User: The surface this nanobody covers is a patch of strands and adjoining loops on a polyketide cyclase from Micrococcales.

Target: MAATIWATRRSCRATGAAAPEVVWERYSTPTRWTQWAPHLTGVQASTPVIRAGTTGTVTALHVVRARFVVAEVDEAARSWSWTVRTGPVRLHLEHTVTGARDGGTSTGLSVEGPGLVVAAYLPIAARALQRLVTP

Starting nanobody: QVQLVESGGGLVQSGDSLRLSCTASGRDVDFAFMGWYRQAPGKRRELVADILGVTLPYYADSVKGRFTISRDNTKDTVYLQMNSLKPEDTAVYYCNAEDFVDGEEYWGKGTQVTVSS

Structure prediction before any mutation:
Amino acid sequence: MAATIWATRRSCRATGAAAPEVVWERYSTPTRWTQWAPHLTGVQASTPVIRAGTTGTVTALHVVRARFVVAEVDEAARSWSWTVRTGPVRLHLEHTVTGARDGGTSTGLSVEGPGLVVAAYLPIAARALQRLVTP
Amino acid sequence: QVQLVESGGGLVQSGDSLRLSCTASGRDVDFAFMGWYRQAPGKRRELVADILGVTLPYYADSVKGRFTISRDNTKDTVYLQMNSLKPEDTAVYYCNAEDFVDGEEYWGKGTQVTVSS
Repeated sequence: MAATIWATRRSCRATGAAAPEVVWERYSTPTRWTQWAPHLTGVQASTPVIRAGTTGTVTALHVVRARFVVAEVDEAARSWSWTVRTGPVRLHLEHTVTGARDGGTSTGLSVEGPGLVVAAYLPIAARALQRLVTP
Repeated sequence: QVQLVESGGGLVQSGDSLRLSCTASGRDVDFAFMGWYRQAPGKRRELVADILGVTLPYYADSVKGRFTISRDNTKDTVYLQMNSLKPEDTAVYYCNAEDFVDGEEYWGKGTQVTVSS
């Protein structure tokens, strides 16, 4: 079975000086997403703070609209996951937040989806994560 | 254990309407997306329309303005109203649903829609 040729999982990580609770607030509050992810130009969500089942839309670069549903949110572990769909294309994303030295944060992202889409997305996501962990 | 059952297909003439329905059954069914794909002979299966929850639809360009997707309040039945049908809409239409907890996809067995000139 060539299942790996149809779906790809890639990861990236960023470390910075922002405190873990600040980074978590930035992740868990959809209206804040446009502040650290500049490629996102619009966000609407069914709840002000993410939880399992939160739905909504994001707009990238004023033109690409995607629908999303939050799958899991673990407040204690500071991890969450969600599925994002634009037309027939689906991505599944998993985020983690851990402490780093001197009170900073290391955040991880794992993305699963079509290989070309994941490859195009990951550099954009990596830049956004670096902003996310900046004070 | 989860079953998706389609109904409403058939043979119609160009310009006619059809309404497809799909009902999910099975314990602990909680779908984020429900919708419809279609496949004509010799062609790839393509997304026609889907809906997230009951308020966030998507339509392929080829059906916009002619097809309307909706989902009942219990979220276990999805409908596709197909107006102004064309011969190129001829295909097997498959119900599709995605569980939001684990991302698992489910498919119906399909219902034939044939549109004659």

How should I read the steps?

Advisor: All structures and binding outcomes here are computed, with no experiment behind them. Each step mutates the baseline, the best nanobody so far. Numbering is sequential along each chain, not an antibody scheme.

User: Ala32 in CDR1 rests against the target's Val69. Is p.Ala32Gly predicted to help or hurt the interaction?

Advisor: Help, and it joins the baseline. Gly32 makes no lasting contact, so perhaps removing the methyl lets its neighbours settle closer.

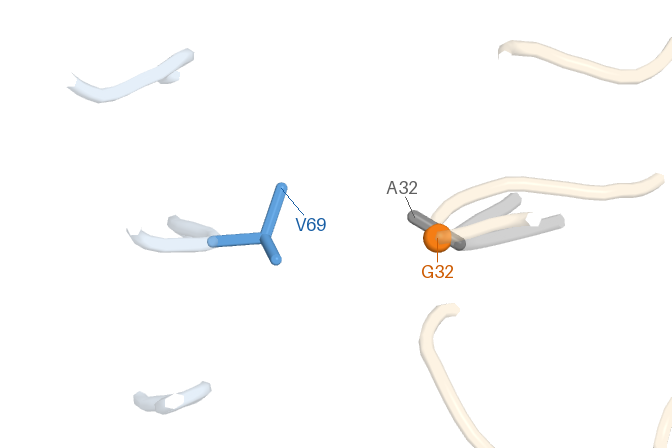
Mutation p.Ala32Gly near target Val69, with old side chains gray, new ones orange and target residues blue. In every panel, a dashed line is a polar contact in that particular model; the text counts only contacts that most of the models share.

User: Phe33 lies against target Arg67, Val69 and Arg85. In CDR3, Glu98 forms salt bridges with target Arg85 and Arg90, and Gly103 has a backbone hydrogen bond to Arg90. Is p.Phe33Ile + p.Glu98Gln + p.Gly103Gln predicted to bind more tightly than the baseline?

Advisor: No, much less tightly. No reliable pose emerges, and no single mutation can be blamed.

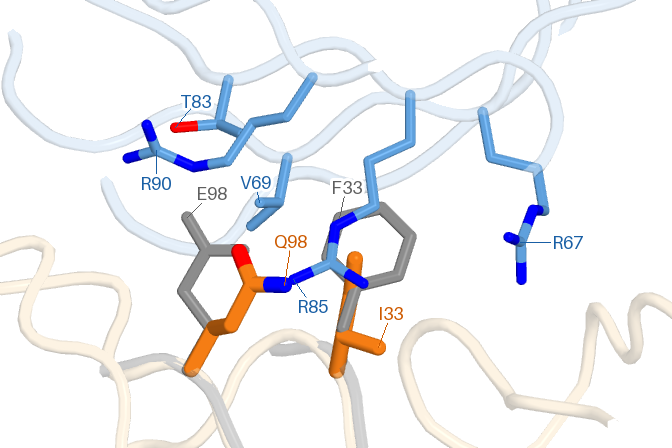
Mutations p.Phe33Ile and p.Glu98Gln, overlaid on the earlier pose, with target Arg67, Val69, Arg85 and Arg90.

User: Val101 in CDR3 grazes target Ala71 and Glu72. Is p.Val101Arg a stronger or weaker binder in the prediction?

Advisor: Stronger, so it is kept. Arg101 only brushes Ala71, and the contacts don't explain the gain.

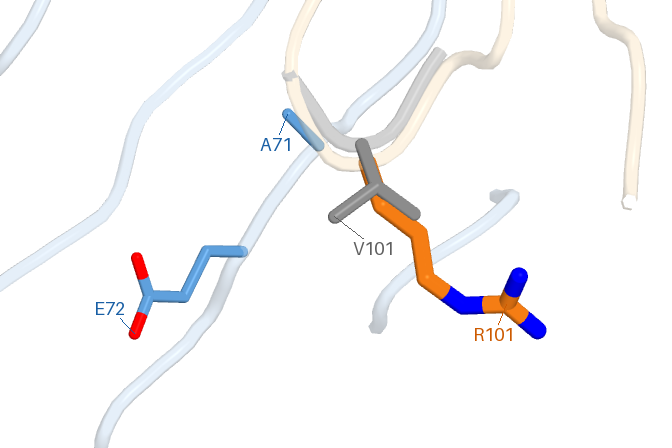
Mutation p.Val101Arg beside target Ala71 and Glu72.

User: Glu105 in CDR3 has a salt bridge to target Arg90. Would p.Glu105Asp be expected to help or hurt?

Advisor: Neither, really, and the baseline stays. Asp105 keeps the bridge, so a shorter acid apparently reaches well enough.

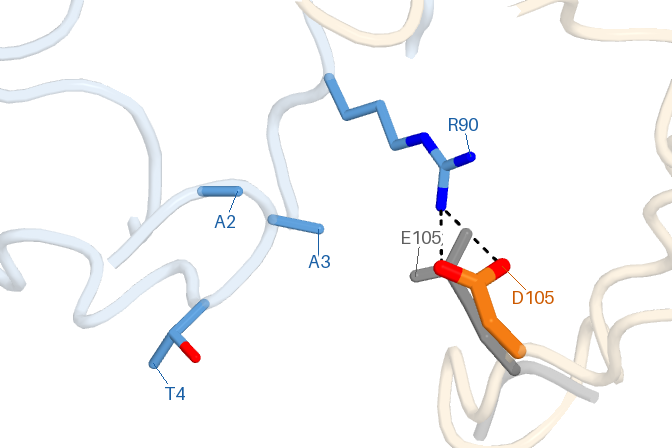
Mutation p.Glu105Asp with target Ala2, Ala3, Thr4 and Arg90.

User: Leu52 in CDR2 nestles against target Thr55, Arg67, Phe68 and Val69. In CDR3, Phe100 covers target Ala52, Gly53 and Val69, while Glu104 has no stable partner. Does p.Leu52Val + p.Phe100Tyr + p.Glu104Lys bind more tightly in the model?

Advisor: No, less tightly. Val52 loses Phe68 and Val69, Tyr100 adds target Ala71, and Lys104 stays unengaged. The binder's Phe33 trades Arg67 for target Thr83, and its Tyr58 picks up Arg67. Valine's shorter reach may be the cost, but nothing isolates it.

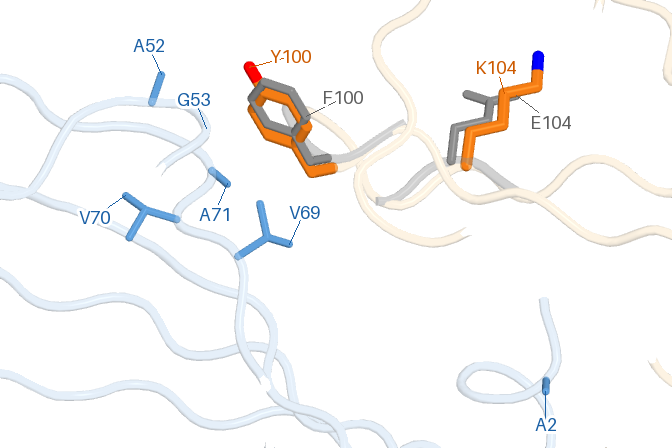
Mutations p.Phe100Tyr and p.Glu104Lys with target Ala52, Gly53, Val69 and Ala71.

User: Is p.Leu52Ile, on that same target patch from Thr55 to Val69, a stronger or weaker predicted binder?

Advisor: Far weaker. Ile52 loses target Phe68, and the binder's Phe33 comes off target Arg67. Branching next to the backbone, as in valine, probably fits this spot poorly.

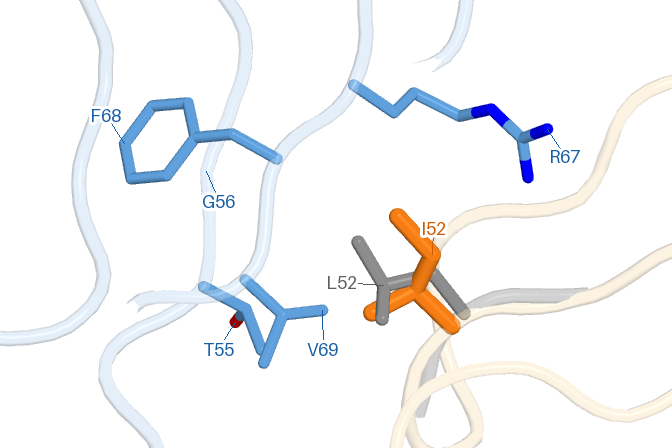
Mutation p.Leu52Ile with target Thr55, Arg67, Phe68 and Val69.

User: Tyr58 in CDR2 leans on target Gly87, and Leu52 and Phe100 sit as before. Should p.Leu52Trp + p.Tyr58Ile + p.Phe100Tyr help or hurt, going by the prediction?

Advisor: Hurt, badly, leaving no dependable pose. Tryptophan may be too bulky for leucine's place, though the other mutations could contribute.

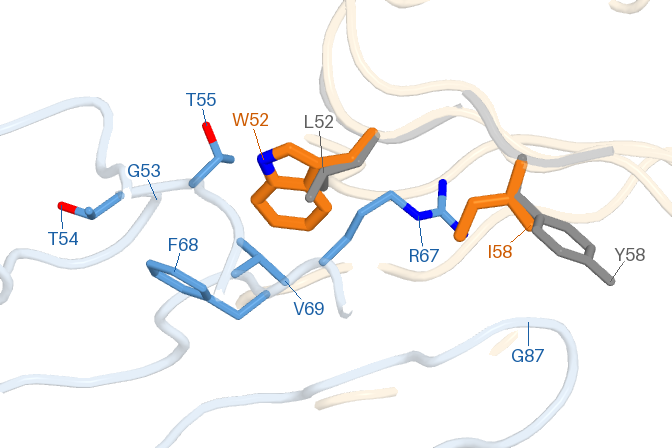
Mutations p.Leu52Trp and p.Tyr58Ile, overlaid on the earlier pose, with target Thr55, Phe68, Val69 and Gly87.

User: Back at Glu105 and its bridge to target Arg90, is p.Glu105Trp modelled to bind more tightly?

Advisor: No, less tightly. Trp105 lies against Arg90, but that contact seems a poor substitute for the charge pair that either acid supplies.

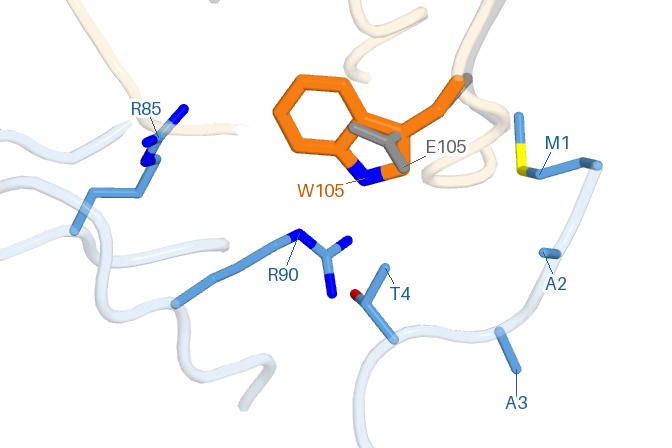
Mutation p.Glu105Trp with target Met1 to Thr4, Arg85 and Arg90.

User: Arg101 just brushes target Ala71. Is p.Arg101Tyr computed to be stronger or weaker?

Advisor: Much weaker. Tyr101 skims target Ala71 and Glu72, as valine did, so contacts don't account for the drop. Arginine's charge may suit the vicinity of Glu72, though no salt bridge appears.

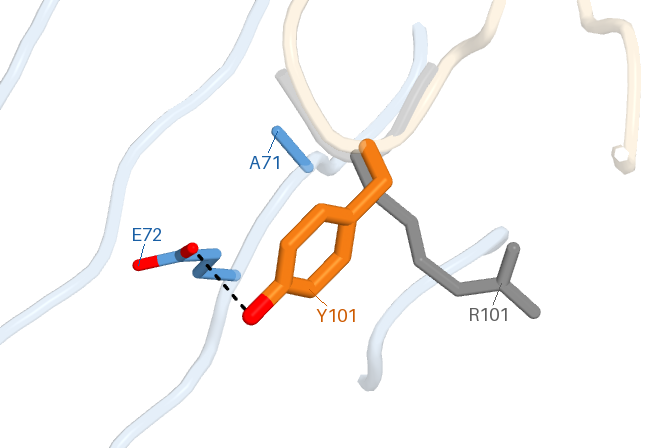
Mutation p.Arg101Tyr beside target Ala71 and Glu72.

User: Asp50 in CDR2 forms salt bridges with target Arg67 and Arg85. Is p.Asp50Ile predicted to help or hurt?

Advisor: Hurt, severely, and the model finds no convincing placement. A hydrocarbon side chain presumably leaves those arginines crowded together without their countercharge.

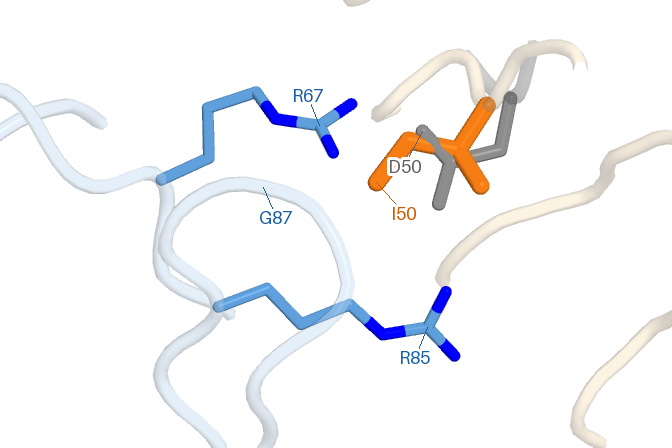
Mutation p.Asp50Ile, overlaid on the earlier pose, with target Arg67, Arg85 and Gly87.

User: Leu52 still sits against target Thr55, Arg67, Phe68 and Val69. Is p.Leu52Phe expected to bind more tightly?

Advisor: No, far less tightly, with no trustworthy pose. Given the other replacements, this site seems to need leucine's shape as well as its hydrophobicity.

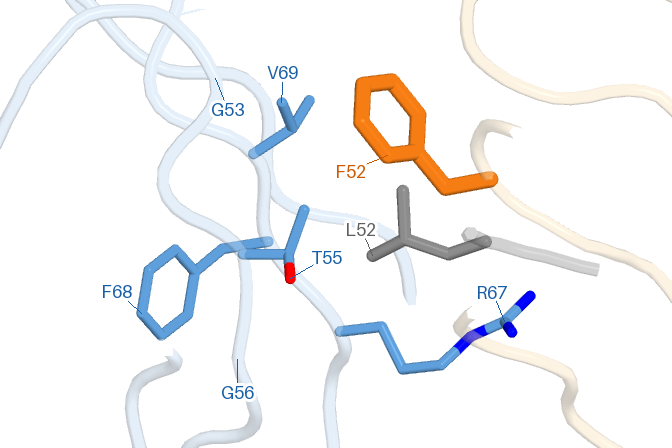
Mutation p.Leu52Phe with target Thr55, Arg67, Phe68 and Val69.

User: Glu98 pairs with target Arg85 and Arg90. Is p.Glu98Lys a stronger or weaker binder as modelled?

Advisor: Weaker by a wide margin, and its placement becomes uncertain. Lysine brings a positive charge up to those arginines, which probably repel it.

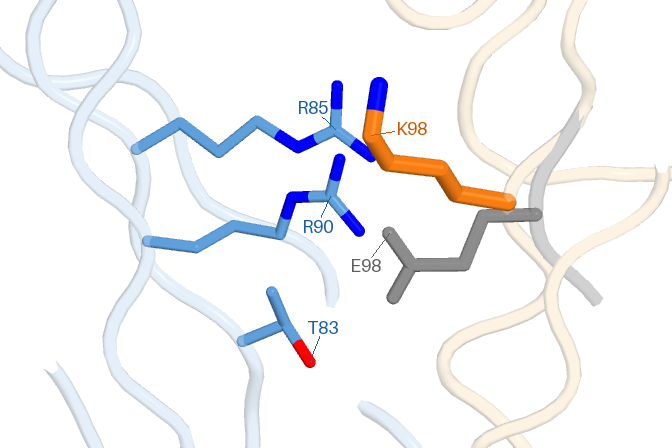
Mutation p.Glu98Lys, overlaid on the earlier pose, with target Thr83, Arg85 and Arg90.

User: Pro57 in CDR2 grazes target Arg67, Phe33 covers target Arg67, Val69 and Arg85, and Glu98 has its bridges. Would p.Phe33Tyr + p.Pro57Glu + p.Glu98Asp help or hurt the predicted interaction?

Advisor: Hurt, greatly, with no credible pose. An added hydroxyl, a loosened loop or a shortened acid could each be responsible.

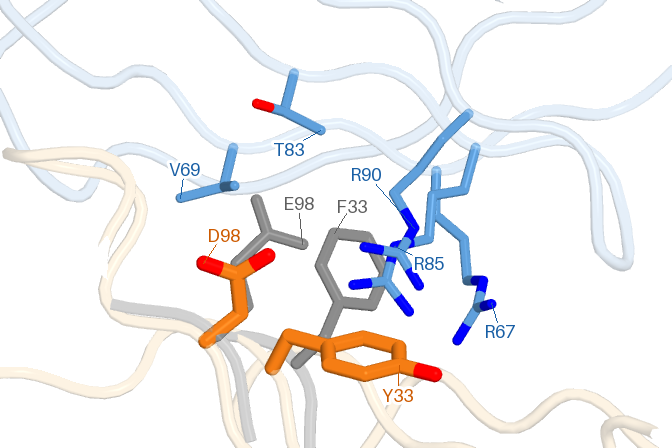
Mutations p.Glu98Asp and p.Phe33Tyr, overlaid on the earlier pose, with target Arg67, Val69, Arg85 and Arg90.

User: Phe100 covers target Ala52, Gly53 and Val69, Asp102 in CDR3 has no regular contact, and Glu105 pairs with target Arg90. Is p.Phe100Tyr + p.Asp102Thr + p.Glu105Asp predicted to bind more tightly?

Advisor: Yes, more tightly, and all three enter the baseline. Tyr100 and Asp105 keep the old contacts, Thr102 stays free, and the binder's Asn96 gains a hydrogen bond to Arg90. CDR3 may sit slightly differently. Alone, p.Glu105Asp was neutral, but the credit can't be assigned further.

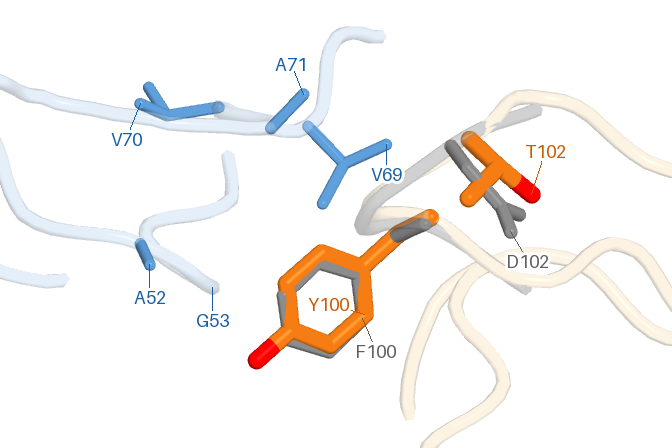
Mutations p.Phe100Tyr and p.Asp102Thr with target Ala52, Gly53, Val69 and Ala71.

User: Glu98 still bridges target Arg85 and Arg90. Is p.Glu98Ser predicted to be stronger or weaker than this baseline?

Advisor: Neither, about on par, so Glu98 stays. Ser98 hydrogen-bonds to Arg85, and the binder's Asp50 adds a backbone hydrogen bond with target Arg67. A small polar group apparently suffices here, which suggests lysine's problem was more than lost salt bridges.

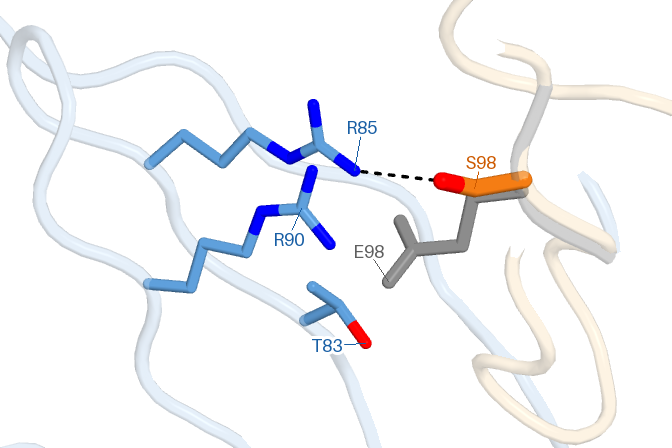
Mutation p.Glu98Ser with target Thr83, Arg85 and Arg90.

User: Which design comes out best overall?

Advisor: The one carrying p.Ala32Gly + p.Phe100Tyr + p.Val101Arg + p.Asp102Thr + p.Glu105Asp. It is predicted to bind far better than the start, with a confidently modelled interface.

Final nanobody: QVQLVESGGGLVQSGDSLRLSCTASGRDVDFGFMGWYRQAPGKRRELVADILGVTLPYYADSVKGRFTISRDNTKDTVYLQMNSLKPEDTAVYYCNAEDYRTGEDYWGKGTQVTVSS

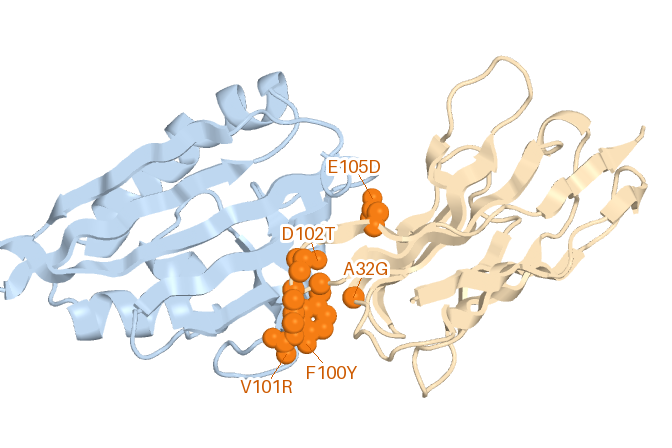
The final complex, with the target pale blue, the binder pale orange and side chains that differ from the start as orange spheres.

User: What does this target want from a binder?

Advisor: The predictions favor acidic and polar partners for its arginines. The binder's Asp50 pairs with target Arg67 and Arg85, and Glu98 with Arg85 and Arg90, although serine also serves at 98. Arg90 takes either acid at binder position 105, plus hydrogen bonds from the binder's Tyr37 and Asn96.

They also favor closely fitted packing around target Val69, from the binder's Leu52, Phe33 and an aromatic ring at 100. The binder's Leu56 lies on target Gly56, Thr57 and Arg67, while its Leu47 and Tyr58 cover target Pro88 and Gly87, respectively. Glycine at binder position 32 and arginine at 101 are preferred despite making little contact.

In the binder, the predictions argue against a hydrophobic residue replacing the acid at 50 or 105, a positive charge at 98, tyrosine at 101, and beta-branched or aromatic side chains at 52.